The binder, a nanobody, covers a surface of an NlpC/P60 domain-containing protein from Pseudomonadota where a short helix lies beside strands and loops, mixing hydrophobic side chains with serines and charged groups.

Target sequence: MSHWAAAYIGLPWATDGEGPDSFHCWALVRHVQRERFGRDLPAVPNPDALLAIARGFRDHQERQRWDLVDHPVEGDGVLMRQARYPVHAGVWIAVDGGRVLHVVRDKGVVAQSLSSLAVHGWRIEGFYRFIGDRP

Starting nanobody: QVKLQQSGGGLVQPGGSLRLSCAASESISGISVMGWYRQAPGNQRELVATIDSDGDTAYADSVKGRFTISRDNAKNTVYLQMNNLEPGDTAVYYCNLIRFPQGRGQKDYWGQGTQVTVSS

Here is the predicted structure of the unmutated complex.
């Protein structure tokens, strides 16, 4: 009996990947949020543009639909960065005490613990909980 | 603010062992990552090992199988057991704590450093 995230593990990165068989970082988050949590997130205008990805989450009207939280729970968004990924996003999942589901070029979709993320050079920018458009 | 007090370290012959300790002045049982970095002269500080609040560990390839990180939440302490030490392990070792205060992203705290020297 596996966690629903297992269906995504190993699916490849593709710069133009919008699912279901390949993804770029935001596309995976959009897909998971829609399929598992019923949340419709905006597409980025250009999946190769780092500024467009940042504007689609951190600086866009969509940001108002999320609260910054101290302790993530399943379905929360995770913003993070690394030398090769100045703006990157994933989804927190309740696997083994918590992991981040995200996609990287050389491994595809992975689920990484905070300890593994640290070893691989990732820094967490914030955890975000969906609150929708209402109170 | 949280303080990290390191202990252990010293001079050891190749093949020897050392145990490093790092005690935090505040509870480390909330969401956090603790770890050890090292810095040899002329090099950038490099990550050695991490352990998160759920007990998951990760290691740099250069130390896998020789080093073991562990934590004792009751003592707010993390340990690095270093076995089969090699001259290439000579460095100043720094304890690191990563926390996520107010959900605003990670914040790093550093211990004072301790010298480990592996030589005959």
């Amino acid at each position: 009996m596996s966690h629903w995230a297992a269906a995504y593990i190993g699916l490849p990165w593709a710069t133009d990947g919008e699912g279901p068989d390949s993804f770029h970082c935001w596309a995976l988050v959009r897909h998971v949020q829609r399929e598992r949590f019923g949340r419709d997130l905006p597409a980025v205008p250009n999946p190769d543009a780092l500024l467009a990805i940042a504007r689609g989450f951190r600086d866009h009207q969509e940001r108002q639909r999320w609260d910054l939280v101290d302790h993530p729970v399943e379905g929360d968004g995770v913003l993070m960065r690394q030398a090769r990924y100045p703006v990157h996003a994933g989804v927190w999942i309740a696997v083994d005490g918590g992991r981040v589901l995200h996609v990287v070029r050389d491994k595809g979709v992975v689920a990484q613990s905070l300890s593994s993320l640290a070893v691989h050079g990732w820094r967490i920018e914030g955890f975000y909980r969906f609150i929708g458009d209402r109170p | 603010q949280v303080k990290l007090q390191q202990s252990g370290g010293g001079l050891v012959q190749p093949g020897g062992s050392l145990r490093l300790s790092c005690a935090a002045s505040e509870s480390i049982s909330g969401i956090s990552v603790m770890g050890w970095y090292r810095q040899a002269p002329g090099n950038q500080r490099e990550l050695v090992a991490t352990i998160d609040s759920d007990g998951d560990t990760a290691y740099a390839d250069s130390v896998k199988g020789r080093f073991t990180i562990s934590r004792d939440n009751a003592k707010n302490t993390v340990y690095l057991q270093m076995n089969n030490l090699e001259p290439g392990d000579t460095a100043v070792y720094y304890c690191n704590l990563i926390r996520f205060p107010q959900g605003r992203g990670q914040k790093d705290y550093w211990g004072q450093g301790t010298q480990v020297t592996v030589s005959s």

Numbering is sequential along each chain rather than by an antibody scheme, and residues belong to the nanobody unless marked as the target's. At the start, the CDR1 loop meets target P72, L114 and F127, CDR2 lies against the helix around target S115, and CDR3 reaches target D70, R123 and I124. All structures and effects on binding here are computed predictions, not measurements.

## Mutant 1

Is binding gained or reduced with T50I and T57E?

Prediction: Greatly reduced. In CDR2, T50 hydrogen-bonds to the backbone of target S115, while T57 only grazes that serine. Isoleucine has no hydroxyl to keep the bond, but the mutant cannot be placed reliably, so the cause is uncertain.

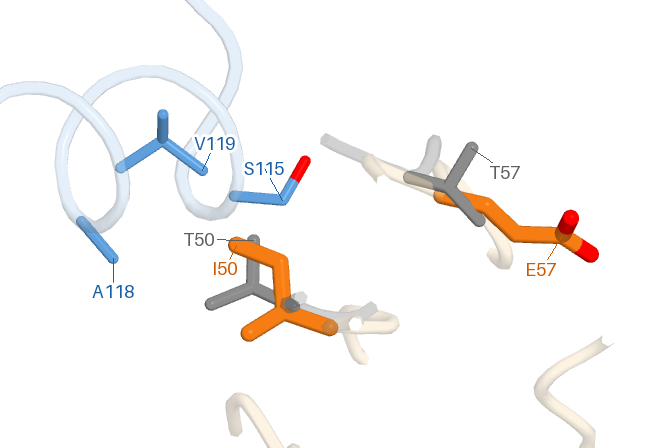
T50I and T57E near target S115, A118 and V119, with old side chains gray, new ones orange and target residues blue. Only one of the repeated predictions is pictured each time, with dashes for its possible hydrogen bonds; some don't hold up in repeat predictions, and the text doesn't count them.

## Mutant 2

How would you describe the impact of I31V, T57A and G105I on binding?

Prediction: Strongly negative, most likely. I31 in CDR1 rests against target P72, L114 and F127, and G105 in CDR3 skims target residues 124–126. No dependable complex emerges. Valine may underfill the hydrophobic patch, or isoleucine may crowd the strand.

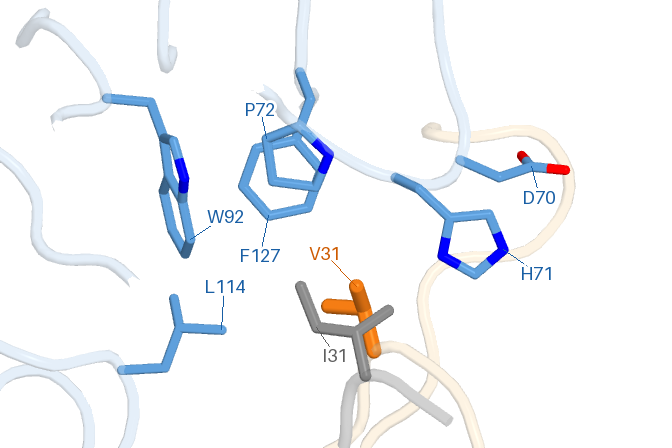
I31V beside target P72, W92, L114 and F127.

## Mutant 3

Consider D52E, D54W and A58E. Do they raise, lower or preserve binding?

Prediction: They lower it sharply. E52 adds hydrogen bonds to target S113, L114 and S115, and W54 stays against target G97. However, E58 loses alanine's contact with target V119, and T50 trades its bond to the target S115 backbone for one to the side chain. A charge beside the hydrophobic valine may outweigh the added bonds.

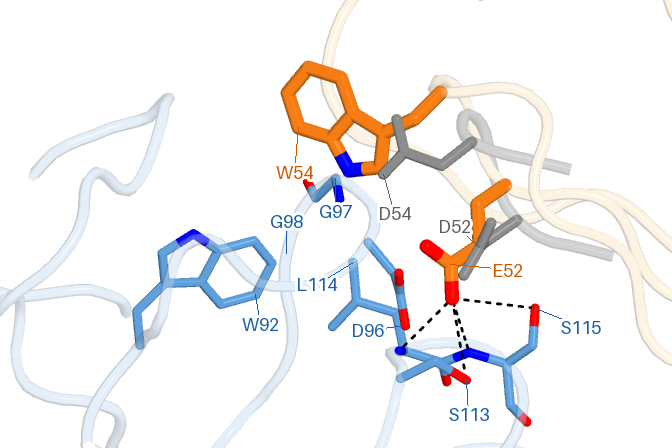
D52E and D54W near target G97, S113, L114 and S115.

## Mutant 4

What consequence would you predict for target engagement from T50P and Q102R?

Prediction: Probably stronger engagement. P50 gives up threonine's hydrogen bond but touches target A118 as well as S115 and V119, and framework L47 also reaches that alanine. R102 leans on target D70, replacing a backbone hydrogen bond. D56 exchanges its salt bridge with target R99 for a hydrogen bond to target S113. A snugger nonpolar fit on the helix may help, though neither swap is tested alone. Both enter the working design.

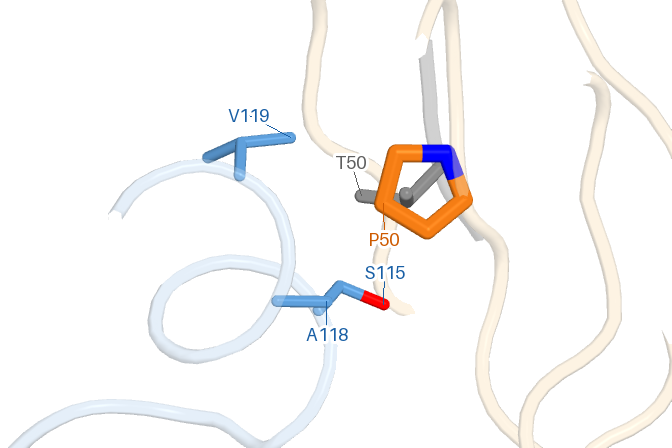
T50P against target S115, A118 and V119.

## Mutant 5

Any binding penalty from D52R, G103Y and Q106W?

Prediction: Yes, a heavy one. In the working design, the D52 backbone bonds to target S115, and Q106 ties CDR3 to target R123 and I124 through hydrogen bonds. The mutant has no reliable placement; reversed charge or added bulk could disturb either site.

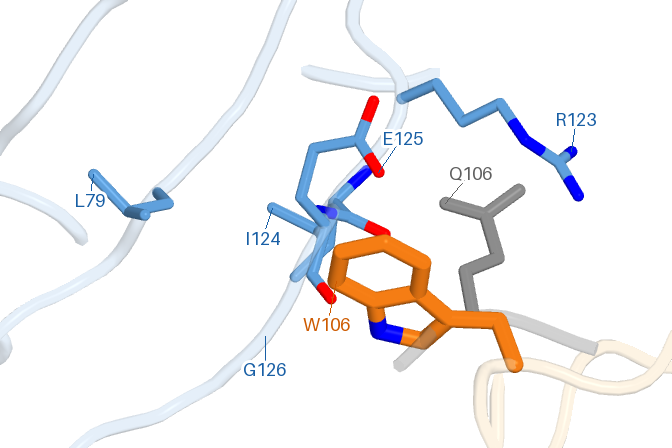
Q106W laid onto the working design's pose, near target R123, I124 and E125.

## Mutant 6

Is binding gained or reduced with D52F and R104Y?

Prediction: Reduced by a wide margin. D52 sits against the helix at target S115, whereas R104 merely brushes target L68. A phenyl ring may be too large beside the helix, but there is no trustworthy complex to confirm it.

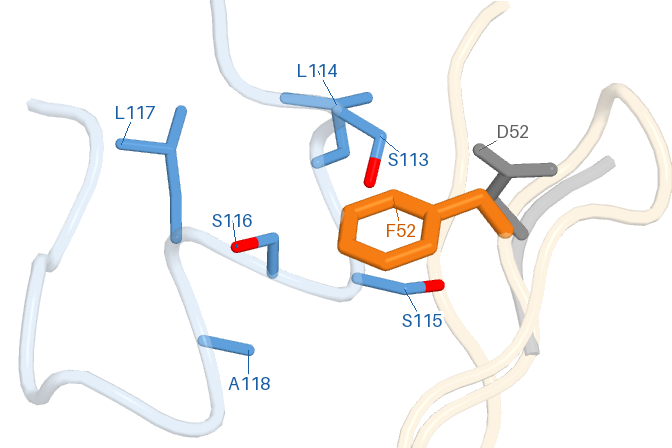
D52F overlaid on the working design's pose, near target S113, L114 and S115.

## Mutant 7

How would you describe the impact of G103R and Q106R?

Prediction: Very negative, most likely. G103 lies lightly against target L68, and the Q106 side chain bonds to the backbone of target I124. The new arrangement is unresolved, but two more arginines might crowd the loop or repel target R123.

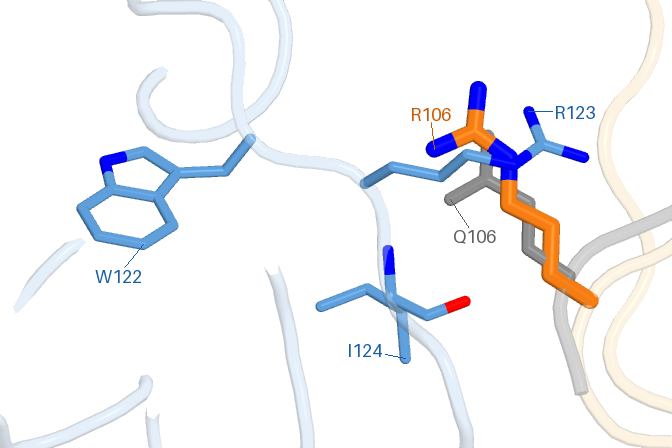
Q106R laid onto the working design's pose, beside target W122, R123 and I124.

## Mutant 8

Consider D54S and T57Y. Do they raise, lower or preserve binding?

Prediction: They lower it greatly. D54 rests on target G97, and T57 hardly reaches target S115. These modest CDR2 contacts do not explain why the mutant finds no convincing fit.

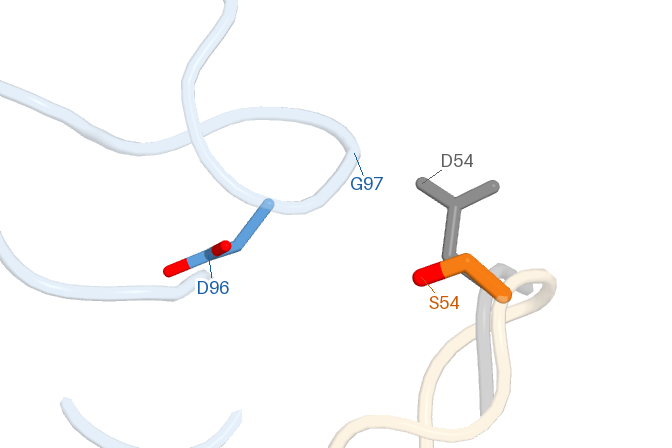
D54S overlaid on the working design's pose, near target D96 and G97.

## Mutant 9

What would you expect P101A, G103Y and G105Y to do to target engagement?

Prediction: Probably much weaker engagement. The original CDR3 residues only skim the target, around D70, L68 and E125, and the mutant's position is uncertain. Proline restricts a backbone and glycine permits tight turns, so these residues may matter for loop shape.

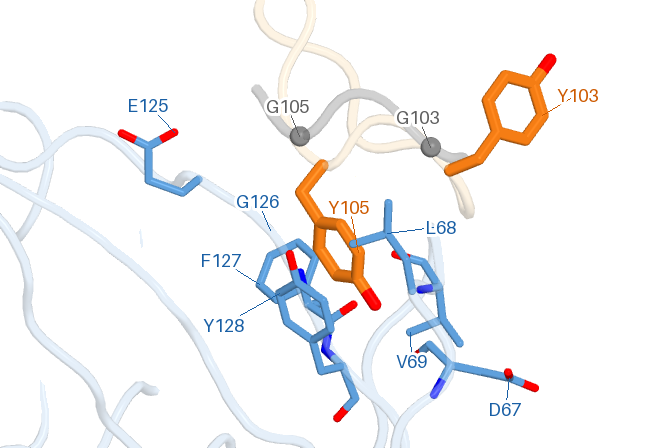
G103Y and G105Y laid onto the working design's pose, near target L68, E125 and G126.

## Mutant 10

Any binding penalty from D52E, A58W and F100Y?

Prediction: Yes, a penalty. E52 hydrogen-bonds to target S115, and Y100 adds contact with target L114. But W58 keeps only target V119 of alanine's two partners, and L47 and P50 both lose target A118. The larger CDR2 side chains may loosen the fit along the helix.

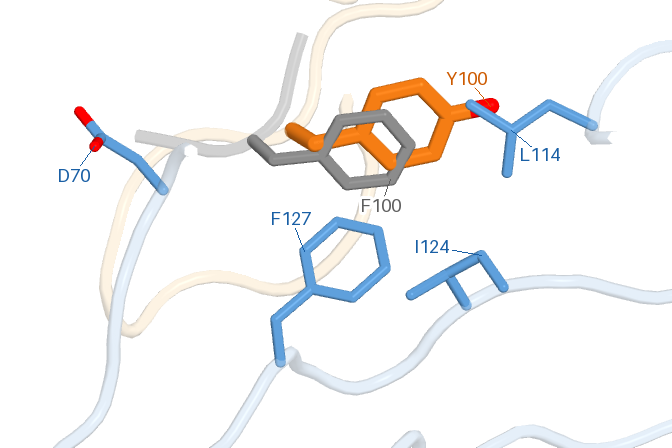
F100Y among target L114, I124 and F127.

## Mutant 11

Is binding gained or reduced with F100V, Q106M and D108N?

Prediction: Severely reduced. Valine shrinks the side chain lying on target I124 and F127, methionine lacks the amide that bonds to the target I124 backbone, and asparagine cannot form the salt bridge with target R123. Any of these could explain why no credible complex appears.

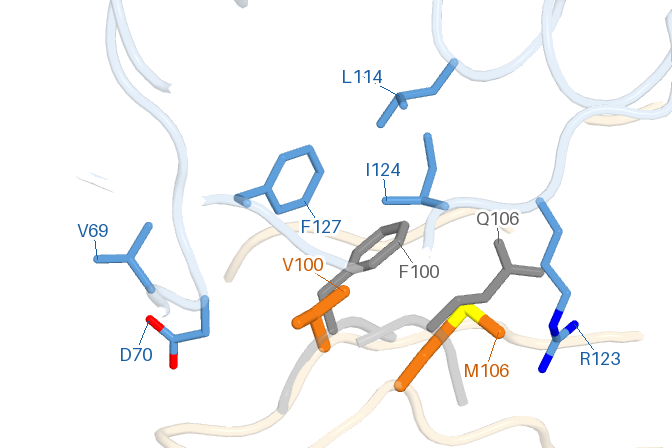
Q106M and F100V overlaid on the working design's pose, near target R123, I124 and F127.

## Mutant 12

How would you describe the impact of I51L, R104P and G105H?

Prediction: Negative, most likely. L51 grazes target S115 just as isoleucine does. Position 104 shifts its faint contact from target L68 to E125, and H105 loses glycine's light touch on the target strand. An altered CDR3 shape is a plausible cause.

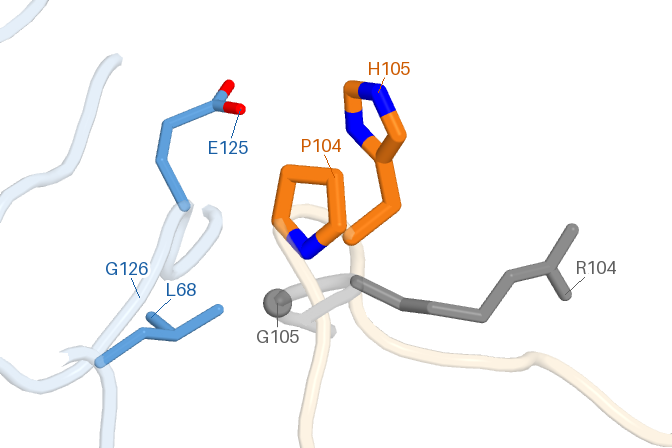
R104P and G105H near target L68, E125 and G126.

## Mutant 13

Consider I51L, D56E and P101Q. Do they raise, lower or preserve binding?

Prediction: They lower it. The nanobody sits differently: D56 bonds to target S113 and S115, but the longer E56 bonds to target S116 and touches target V119. L51 and Q101 make no lasting contact. Keeping the charge at 56 does not ensure the same fit, though any of the swaps could drive the shift.

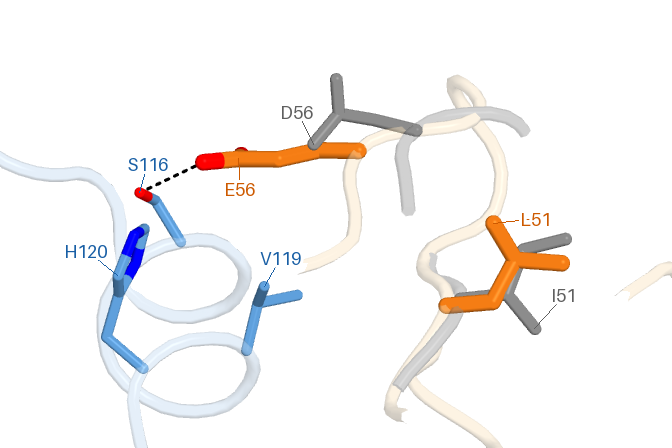
D56E and I51L near target S116, V119 and H120, with the old binder laid onto the new pose.

## Mutant 14

What consequence would you predict for target engagement from I31F, D56I and F100Y?

Prediction: Probably stronger engagement. F31 adds target H71 to its partners, Y100 adds target L114, and R102 gains target L68 and V69. I56 loses the hydrogen bond to target S113 but keeps its backbone bond to target S115. Broader packing may outweigh that loss. F100Y also appears in unsuccessful mutant 10, so context matters. All three swaps join the working design.

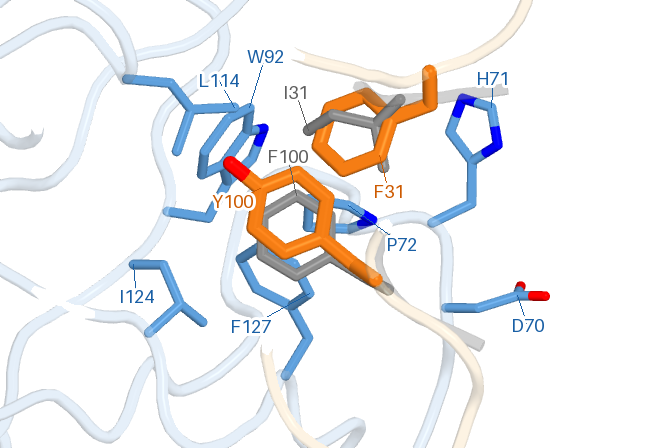
I31F and F100Y among target H71, P72, L114 and F127.

## Mutant 15

Any binding penalty from F31I, D54Y and I98M?

Prediction: None; it's a bonus. Where D54 now only brushes target G97, Y54 lies against target W92, G97 and G98, whose ring and exposed backbone plausibly suit a flat aromatic. M98 in CDR3 reaches target A118, whereas I98 has no stable contact. Restoring I31 gives up target H71 and W92. The three swaps are carried forward together, their separate effects unknown.

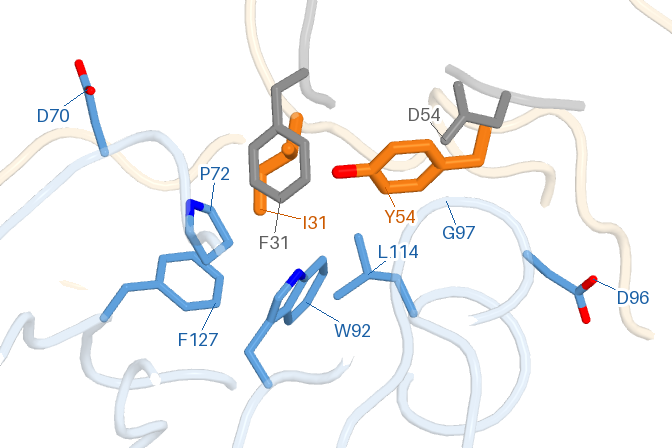
F31I and D54Y near target P72, W92, G97 and L114.

## Mutant 16

Is binding gained or reduced with Y100I, R102M and D108T?

Prediction: Reduced. I100 still meets target I124 and F127. M102, however, loses arginine's salt bridge with target D70 and its hydrogen bond to the target L68 backbone, while T108 loses the salt bridge with target R123. Removing both charge pairs is a likely cause.

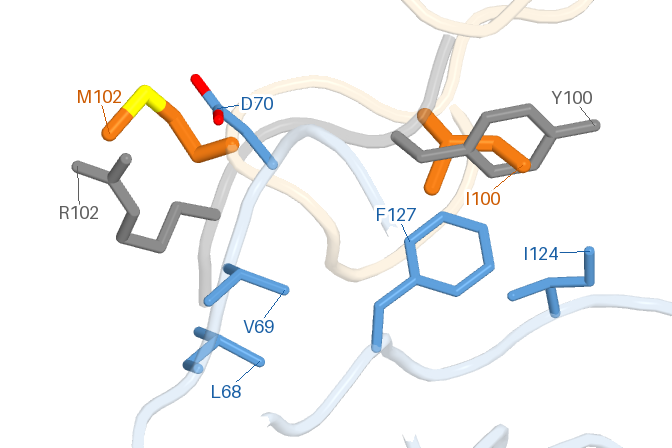
R102M and Y100I near target L68, D70, I124 and F127.

## Which design comes out best?

Mutant 15 does, with predicted binding far better than the start. It carries T50P, D54Y, D56I, I98M, F100Y and Q102R.

Final sequence: QVKLQQSGGGLVQPGGSLRLSCAASESISGISVMGWYRQAPGNQRELVAPIDSYGITAYADSVKGRFTISRDNAKNTVYLQMNNLEPGDTAVYYCNLMRYPRGRGQKDYWGQGTQVTVSS

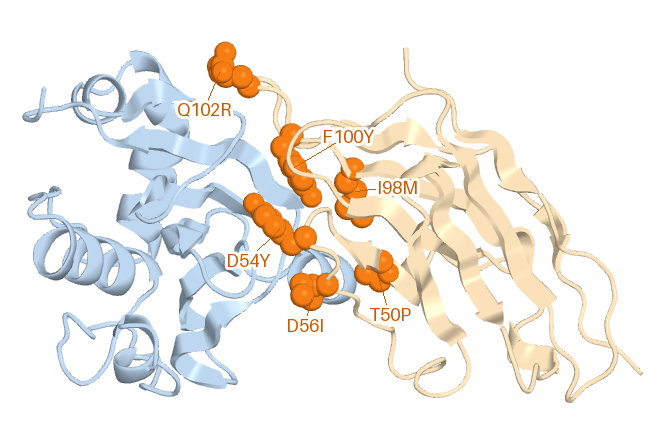
The whole final complex, with the target pale blue, the binder pale orange and side chains that differ from the start as orange spheres.

## What does this target want from a binder?

The predictions favor nonpolar cover for the target helix from V33, L47, P50, I56, A58 and M98, with 50 and 58 staying compact. They also favor a hydrophobic residue at 31 against target P72 and L114, tyrosine at 54 over target W92 and G97, and an aromatic at 100 on target I124 and F127. Polar anchors complete the interface: backbone bonds from 52 and 56 to target S115, glutamine at 106 along the target strand, arginine at 102 opposite target D70, and aspartate at 108 opposite target R123.

The predictions disfavor enlarging D52 or A58, replacing T57, Q106 or D108, and altering P101, G103, R104 or G105 in CDR3. Because every swap is tested alongside others, these preferences describe combinations more securely than single residues.